The starting design is an antibody Fv set against a cystatin domain-containing protein from Emiliania huxleyi. No affinity has been measured, so every structure and outcome here is a prediction.

Target sequence: MPGGLRSLDPADARLAEVVAEVYQTQALERATQASGRNGMLTSRPTVVEAASQVVAGTNYFVKLRLASGEYAHARIYDHFGSVTLTAVQVAKSEADPLKYF

Starting design: VH: DVQLQESGPSLVKPSQTLSLTCSVTGDSVKSKVISWIRKFPGNRLEYMGYVYNEENTYYNPSLKSRISITRDTSKNQYYLDLNSVTTEDTATYYCANGALQYWGQGTLVTVSA VL: DIVLTQSPATLSVTPGNSVSLSCRASQSGYSPTHWYQQKSHESPRLLIKATPLLASGIPSRFSGSGSGTDFTLSINSVETEDFGMYFCQQRYGHNFTFGGGTKLEIK

This is the structural model for those sequences.
Amino acid sequence: MPGGLRSLDPADARLAEVVAEVYQTQALERATQASGRNGMLTSRPTVVEAASQVVAGTNYFVKLRLASGEYAHARIYDHFGSVTLTAVQVAKSEADPLKYF
Amino acid sequence: DVQLQESGPSLVKPSQTLSLTCSVTGDSVKSKVISWIRKFPGNRLEYMGYVYNEENTYYNPSLKSRISITRDTSKNQYYLDLNSVTTEDTATYYCANGALQYWGQGTLVTVSA
Amino acid sequence: DIVLTQSPATLSVTPGNSVSLSCRASQSGYSPTHWYQQKSHESPRLLIKATPLLASGIPSRFSGSGSGTDFTLSINSVETEDFGMYFCQQRYGHNFTFGGGTKLEIK
């Protein structure tokens, strides 16, 4: 894992909260729409794979299966309870490896 | 729930160091990071910085040469030191948790000759 | 550096009417917008945890909306207890930036 990136259990409780927030605020939906992928989030996405990086707070890197069946990779920064979706890569496949980005 | 309480002097002379204490009780998970924020006359809010541990401390660049935020975990107290104050540092000072959800009541500090 | 510009600076309203407060960010991003209420002699109170999510215990007459650079706090049927200052806030990296505030006062 480059740059201190560590594999993380997809069922991690804090990760579940972080992903729920970016879904409930529609940040994830807007990010996928901005990349030309509409209608991907009619329901909550599923975390398929995850990694974390300890910084000041935590960067989460997640492989999500979206409601559409498409995959996306997301980077989410958890600043001690203040959550920001910082990047999204759309149109991924299940086989695309989760990497730092 | 987290409860926060600021304490310290209400009057400080120019060029001195302003020193404040934040005493924290309640949920230890939500209080691991303590932030300081100030509100100037005229209602402008300024984020000053936070402390988590010695490797995870942040200071607003506008204050970085003058500010120190530290902690004593055994007392559950967090400290703000602002050096070389001027009258422009007159403000109400607040401590808050890392997500800025829980705030202390605030303490007014006046810098005056 | 992110600047949050709130308008109007002062908003006069008769209780029972509805109002909207504006917050504009100088650039867009993935940073959520938060809203705080501050009454005289009180500390800030979180209203909108991350637009559009209400903070715990906040009445449903408050709502947040917007995305990109333009954000709105709406108060449906203003009550006398709602008068005071309102601030929007965003975080970029480790720094938190607040808007200049809108004073909500009785007409």

Numbering runs sequentially along each chain, with no antibody scheme. The Fv gathers around the target's loop at F80 and G81 and its flanking strands. Heavy-chain V33, Y50 and Y52 surround target F80, and heavy-chain A99 meets G81. Target H79 lies against heavy-chain Y50 and light-chain R91, H94 and F96, while light-chain P32 touches target T84. Light-chain Y30, P52, L53 and S67 reach the helical stretch from target E21 to A31. Each trial alters the reference, meaning the best design so far.

Trial 1 makes heavy-chain G98D, and the design ranks far lower. This CDR-H3 glycine only grazes target H79 and F80, and with aspartate the Fv cannot be placed reliably. Probably the site has little room for a side chain, or the loop needs a backbone shape that glycine adopts most easily.

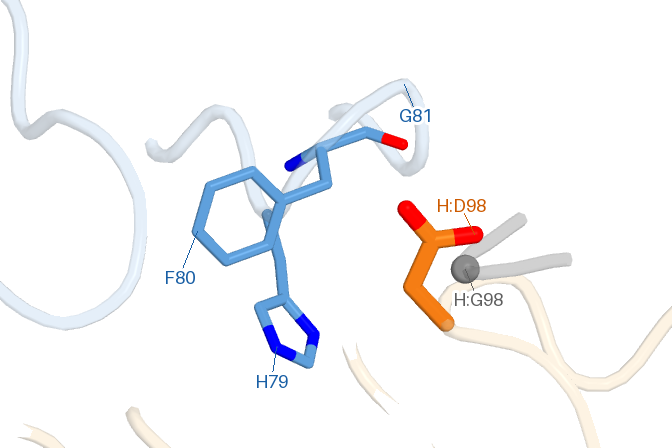
Heavy-chain G98D near target H79, F80 and G81, with the old side chain gray, the new one orange and target residues blue. These views use one predicted model apiece and draw its polar contacts as dashes; the description keeps to bonds found in a majority of the models.

In trial 2, light-chain R91N is predicted to weaken binding greatly. The CDR-L3 arginine lies along target Y77, H79 and S82, hydrogen-bonding to T84 and to both the side chain and backbone of S82. Asparagine leaves no trustworthy binding arrangement. It can also donate hydrogen bonds, but is presumably too short to span these partners.

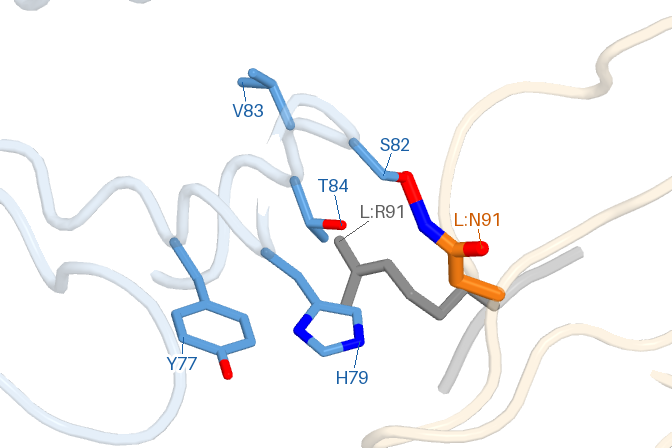
Light-chain R91N with target Y77, H79, S82, V83 and T84.

With light-chain G93E, trial 3, computed binding goes up. Glycine and glutamate alike make only marginal contact with target Y77 and H79, so the contacts do not explain the gain. An effect on the shape or charge of CDR-L3 is possible. The substitution enters the reference.

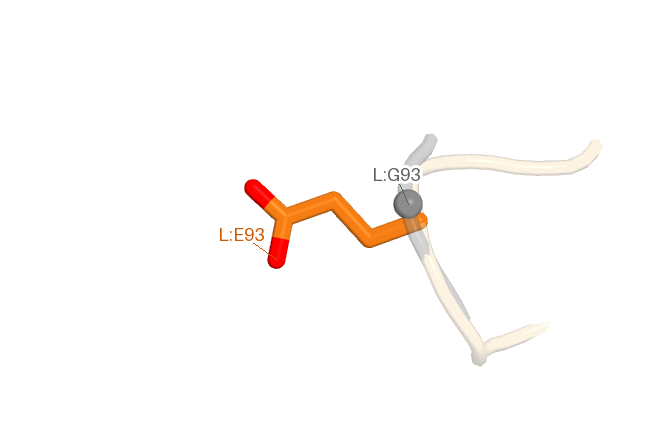
Light-chain G93E, with no target residue near enough to be drawn.

Trial 4, light-chain H94M, leaves predicted affinity essentially unchanged. Methionine keeps histidine's contact with target H79 and adds A56, while light-chain Y30 picks up target L85. A flexible nonpolar chain can apparently stand in for the ring, but the added contacts bring no clear benefit, and histidine stays.

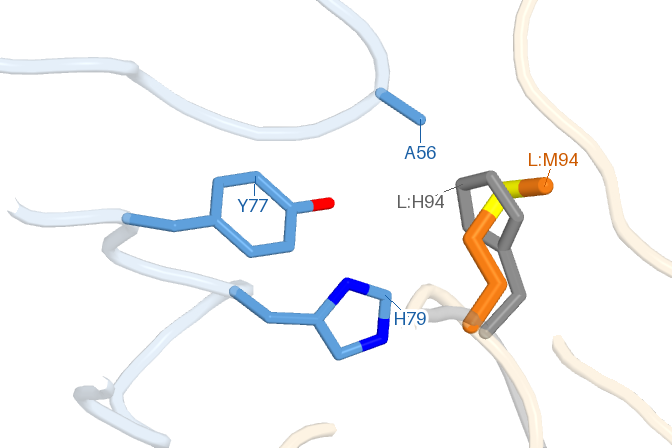
Light-chain H94M with target A56, Y77 and H79.

Light-chain L53I, in trial 5, ranks about level with the reference. Both isomers rest against Q24 and T25 on the target helix, which suggests that this CDR-L2 site is indifferent to where the side chain branches. Leucine is retained.

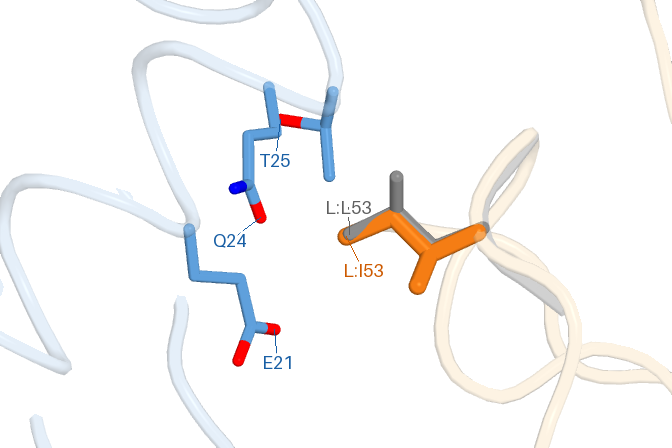
Light-chain L53I with target E21, Q24 and T25.

Trial 6 introduces heavy-chain V33A, and the modelled interface improves. Alanine in CDR-H1 still touches target F80, as valine did, and heavy-chain A99 now reaches target S82. Trimming the branched side chain may let the target loop settle more snugly against the heavy chain. The alanine is carried forward alongside light-chain E93.

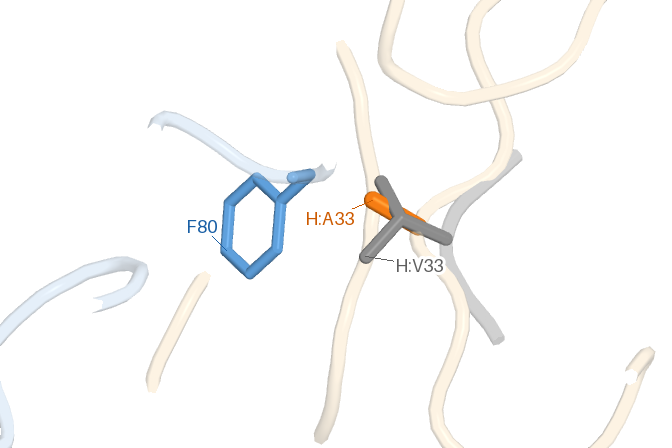
Heavy-chain V33A beside target F80.

For heavy-chain N56F, trial 7, predicted affinity increases. The CDR-H2 asparagine merely brushes target A56, whereas phenylalanine covers V54, V55 and A56. These nonpolar residues lie where a strand runs into another loop, and a broad hydrophobic ring plausibly shields them from water better than a small amide can. The phenylalanine joins the reference.

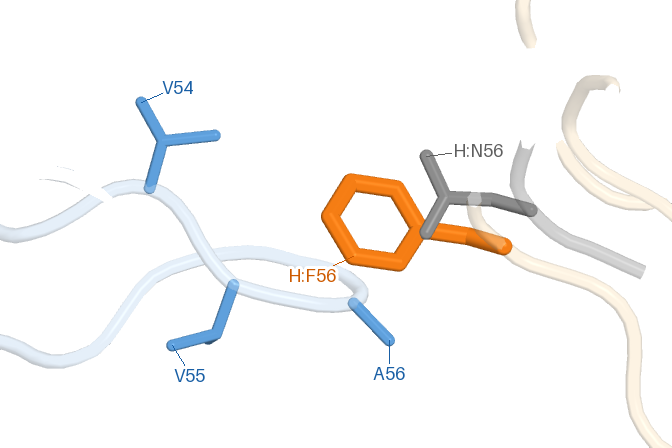
Heavy-chain N56F with target V54, V55 and A56.

Trial 8 tests light-chain Y30D, and computed binding holds steady. The CDR-L1 tyrosine lies against target A31 and L85, while aspartate only skims target R30, without a salt bridge. Light-chain H94 also loses its contact with target H79. Since these losses cost so little, the tyrosine's packing seems dispensable, though the reference keeps it.

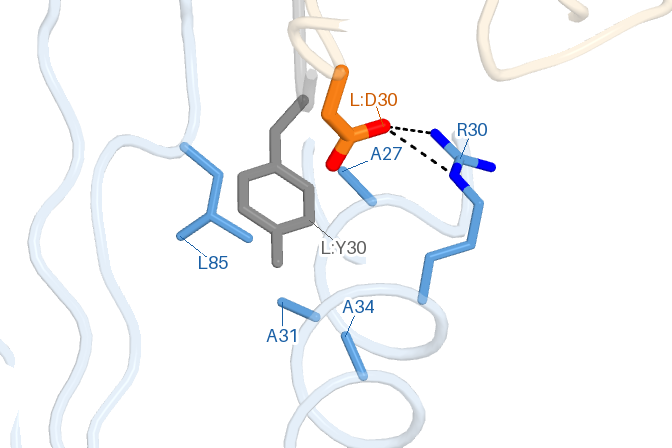
Light-chain Y30D with target A27, R30, A31, A34 and L85.

With heavy-chain Y50H in trial 9, the modelled interface deteriorates sharply. The CDR-H2 tyrosine presses against target H79 and F80, which the smaller, more polar histidine hardly reaches. Heavy-chain A99 loses target S82, and light-chain Y30 and S67 lose target A31 and R30, respectively. Light-chain K49 gains a salt bridge to target E21, and light-chain H94 a hydrogen bond to target H79, but these do not compensate. Such scattered changes suggest that the tyrosine helps set the angle of the whole Fv.

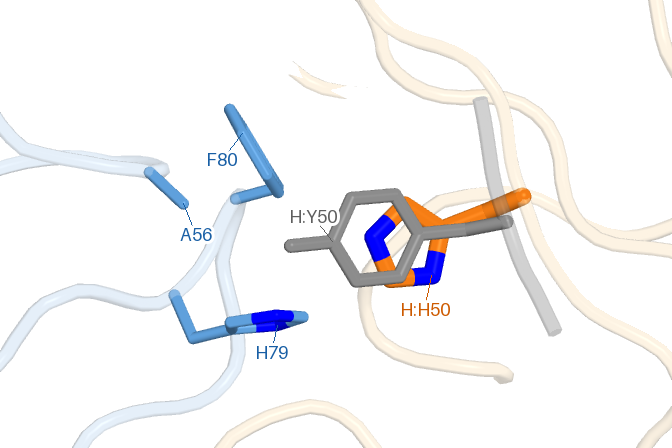
Heavy-chain Y50H with target A56, H79 and F80.

Trial 10 brings heavy-chain G98K, and computed binding goes down steeply. Glycine's faint contact with target H79 and F80 gives way to a complex that cannot be modelled with confidence. A positive charge fails just as the negative one did, pointing toward crowding or backbone shape more than the sign of the charge.

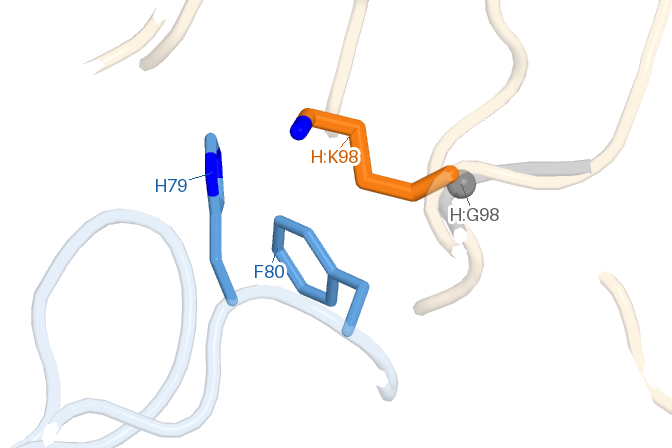
Heavy-chain G98K with target H79 and F80.

Light-chain Y30Q, trial 11, makes no appreciable difference to the ranking. Glutamine gives up tyrosine's packing against target A31 and L85 for a glancing approach to L85 and T86. As with aspartate, this edge of the interface appears to manage without an aromatic ring. The reference is unchanged.

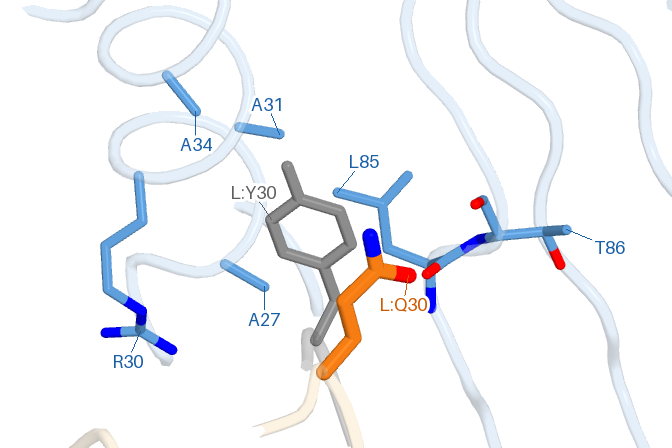
Light-chain Y30Q with target A27, R30, A31, A34, L85 and T86.

Trial 12 repeats light-chain L53I, now with heavy-chain A33 and F56 present, and predicted affinity again stays much the same. Isoleucine touches target E21 as well as leucine's partners, Q24 and T25. The slightly wider reach seems to be worth little, and leucine remains.

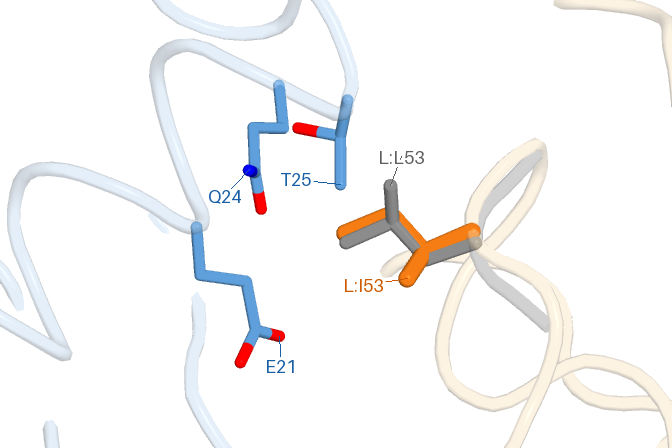
Light-chain L53I with target E21, Q24 and T25.

In trial 13, heavy-chain F56D is predicted to weaken binding severely. Aspartate keeps target A56 but gives up V54 and V55. The likely cost is both lost hydrophobic cover and a charge placed beside nonpolar surface, consistent with phenylalanine's earlier advantage over asparagine. Phenylalanine stays.

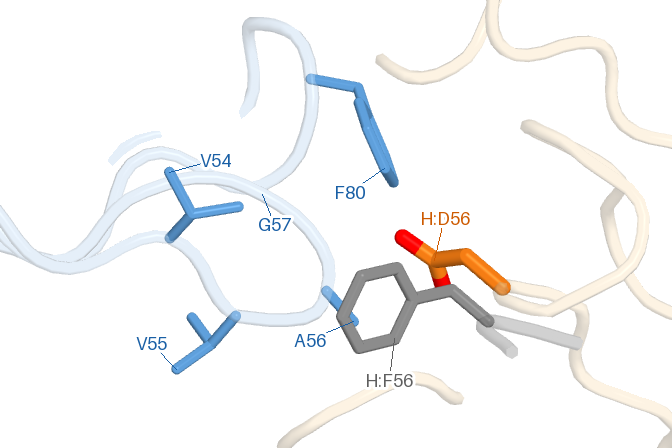
Heavy-chain F56D with target V54, V55, A56, G57 and F80.

Trial 14 makes light-chain S31T, and the modelled interface is about as good as before. Serine and threonine both sit at the fringe of target T84, and neighbouring light-chain Y30 gains a contact with target R30. The extra methyl group appears to be tolerated without being useful, so it is not adopted.

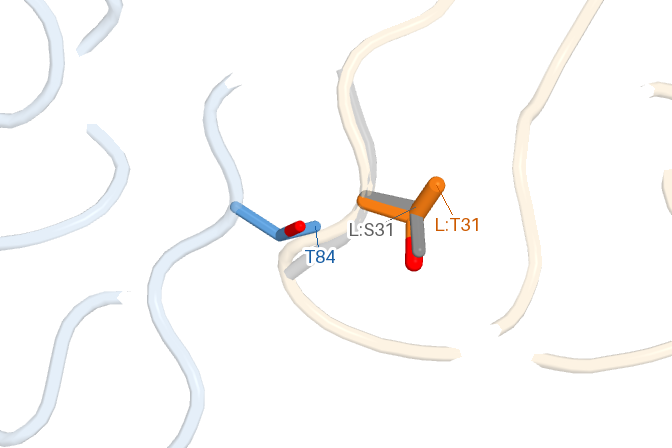
Light-chain S31T beside target T84.

With light-chain P52G, trial 15, predicted affinity decreases. The CDR-L2 proline rests on target T25, whereas glycine holds no lasting contact with the target. Removing the ring takes away a small nonpolar surface and probably loosens the loop as well, and either could account for the loss. Proline is kept.

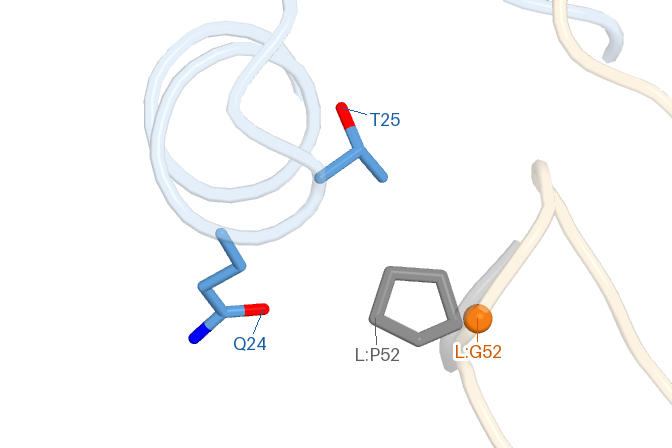
Light-chain P52G with target Q24 and T25.

Heavy-chain G98H, in trial 16, ranks much lower. Once again, replacing the glycine at the margin of target H79 and F80 leaves no dependable model of the complex. Acidic, basic and aromatic side chains have all failed here, which fits a need for glycine's size or backbone freedom, although alanine and serine are untested.

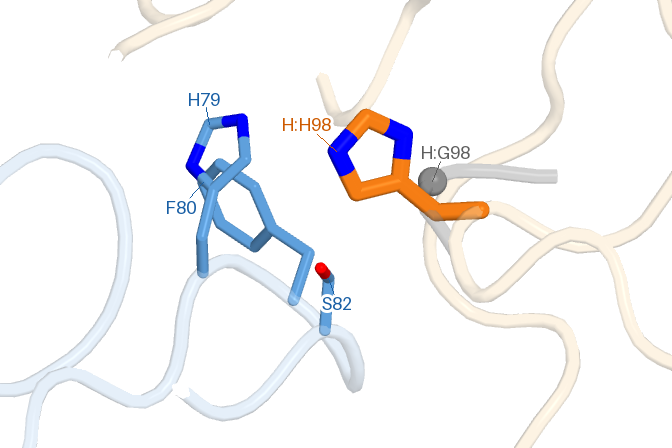
Heavy-chain G98H with target H79, F80 and S82.

Trial 17 makes heavy-chain Y50I, and computed binding goes down, though less steeply than with histidine. Isoleucine holds target F80 but loses H79. Heavy-chain F56 trades target V55 for F80, and heavy-chain A99 loses target S82. Hydrophobic bulk seems to do part of the job, while of the residues tried only tyrosine engages both target rings well. It remains in place.

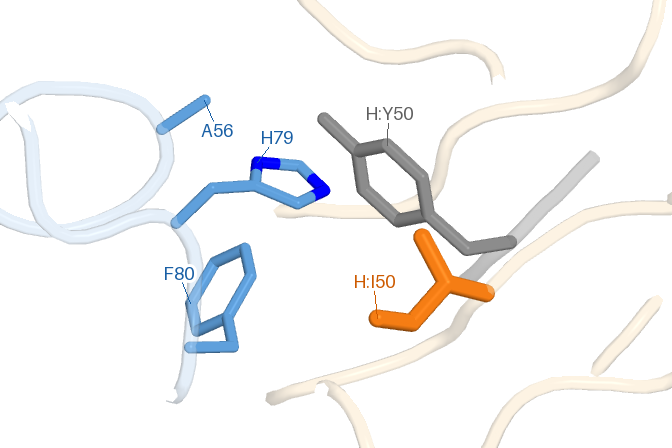
Heavy-chain Y50I with target A56, H79 and F80.

The best design overall combines heavy-chain V33A+N56F with light-chain G93E. It ranks far higher than the starting design, and its interface is modelled with confidence.

Final design: VH: DVQLQESGPSLVKPSQTLSLTCSVTGDSVKSKAISWIRKFPGNRLEYMGYVYNEEFTYYNPSLKSRISITRDTSKNQYYLDLNSVTTEDTATYYCANGALQYWGQGTLVTVSA VL: DIVLTQSPATLSVTPGNSVSLSCRASQSGYSPTHWYQQKSHESPRLLIKATPLLASGIPSRFSGSGSGTDFTLSINSVETEDFGMYFCQQRYEHNFTFGGGTKLEIK

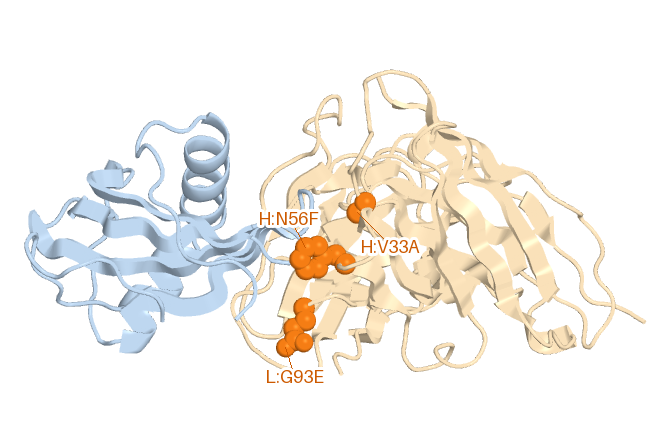
The whole final complex, with the target pale blue, the binder pale orange and side chains that differ from the start as orange spheres.

Against this target, the predictions favor a close fit around H79 and F80. That means a large aromatic at heavy-chain 50, a small side chain at heavy-chain 33 and glycine at heavy-chain 98. Heavy-chain Y52 and A99 and light-chain F96 also line this site, with A99 making a backbone hydrogen bond to target F80 in the final model, but they were never varied. Light-chain 91 is best served by arginine's reach and hydrogen bonds to target S82 and T84. The target's V54 to A56 patch suits a broad hydrophobic residue at heavy-chain 56, and its T25 suits proline at light-chain 52. Glutamate is preferred to glycine at light-chain 93, for reasons that remain unclear.

Light-chain 30, 31, 53 and 94 accept the alternatives tried with little predicted change. The models argue against charged or bulky residues at heavy-chain 98, aspartate at heavy-chain 56, and smaller replacements for heavy-chain Y50, light-chain R91 or light-chain P52.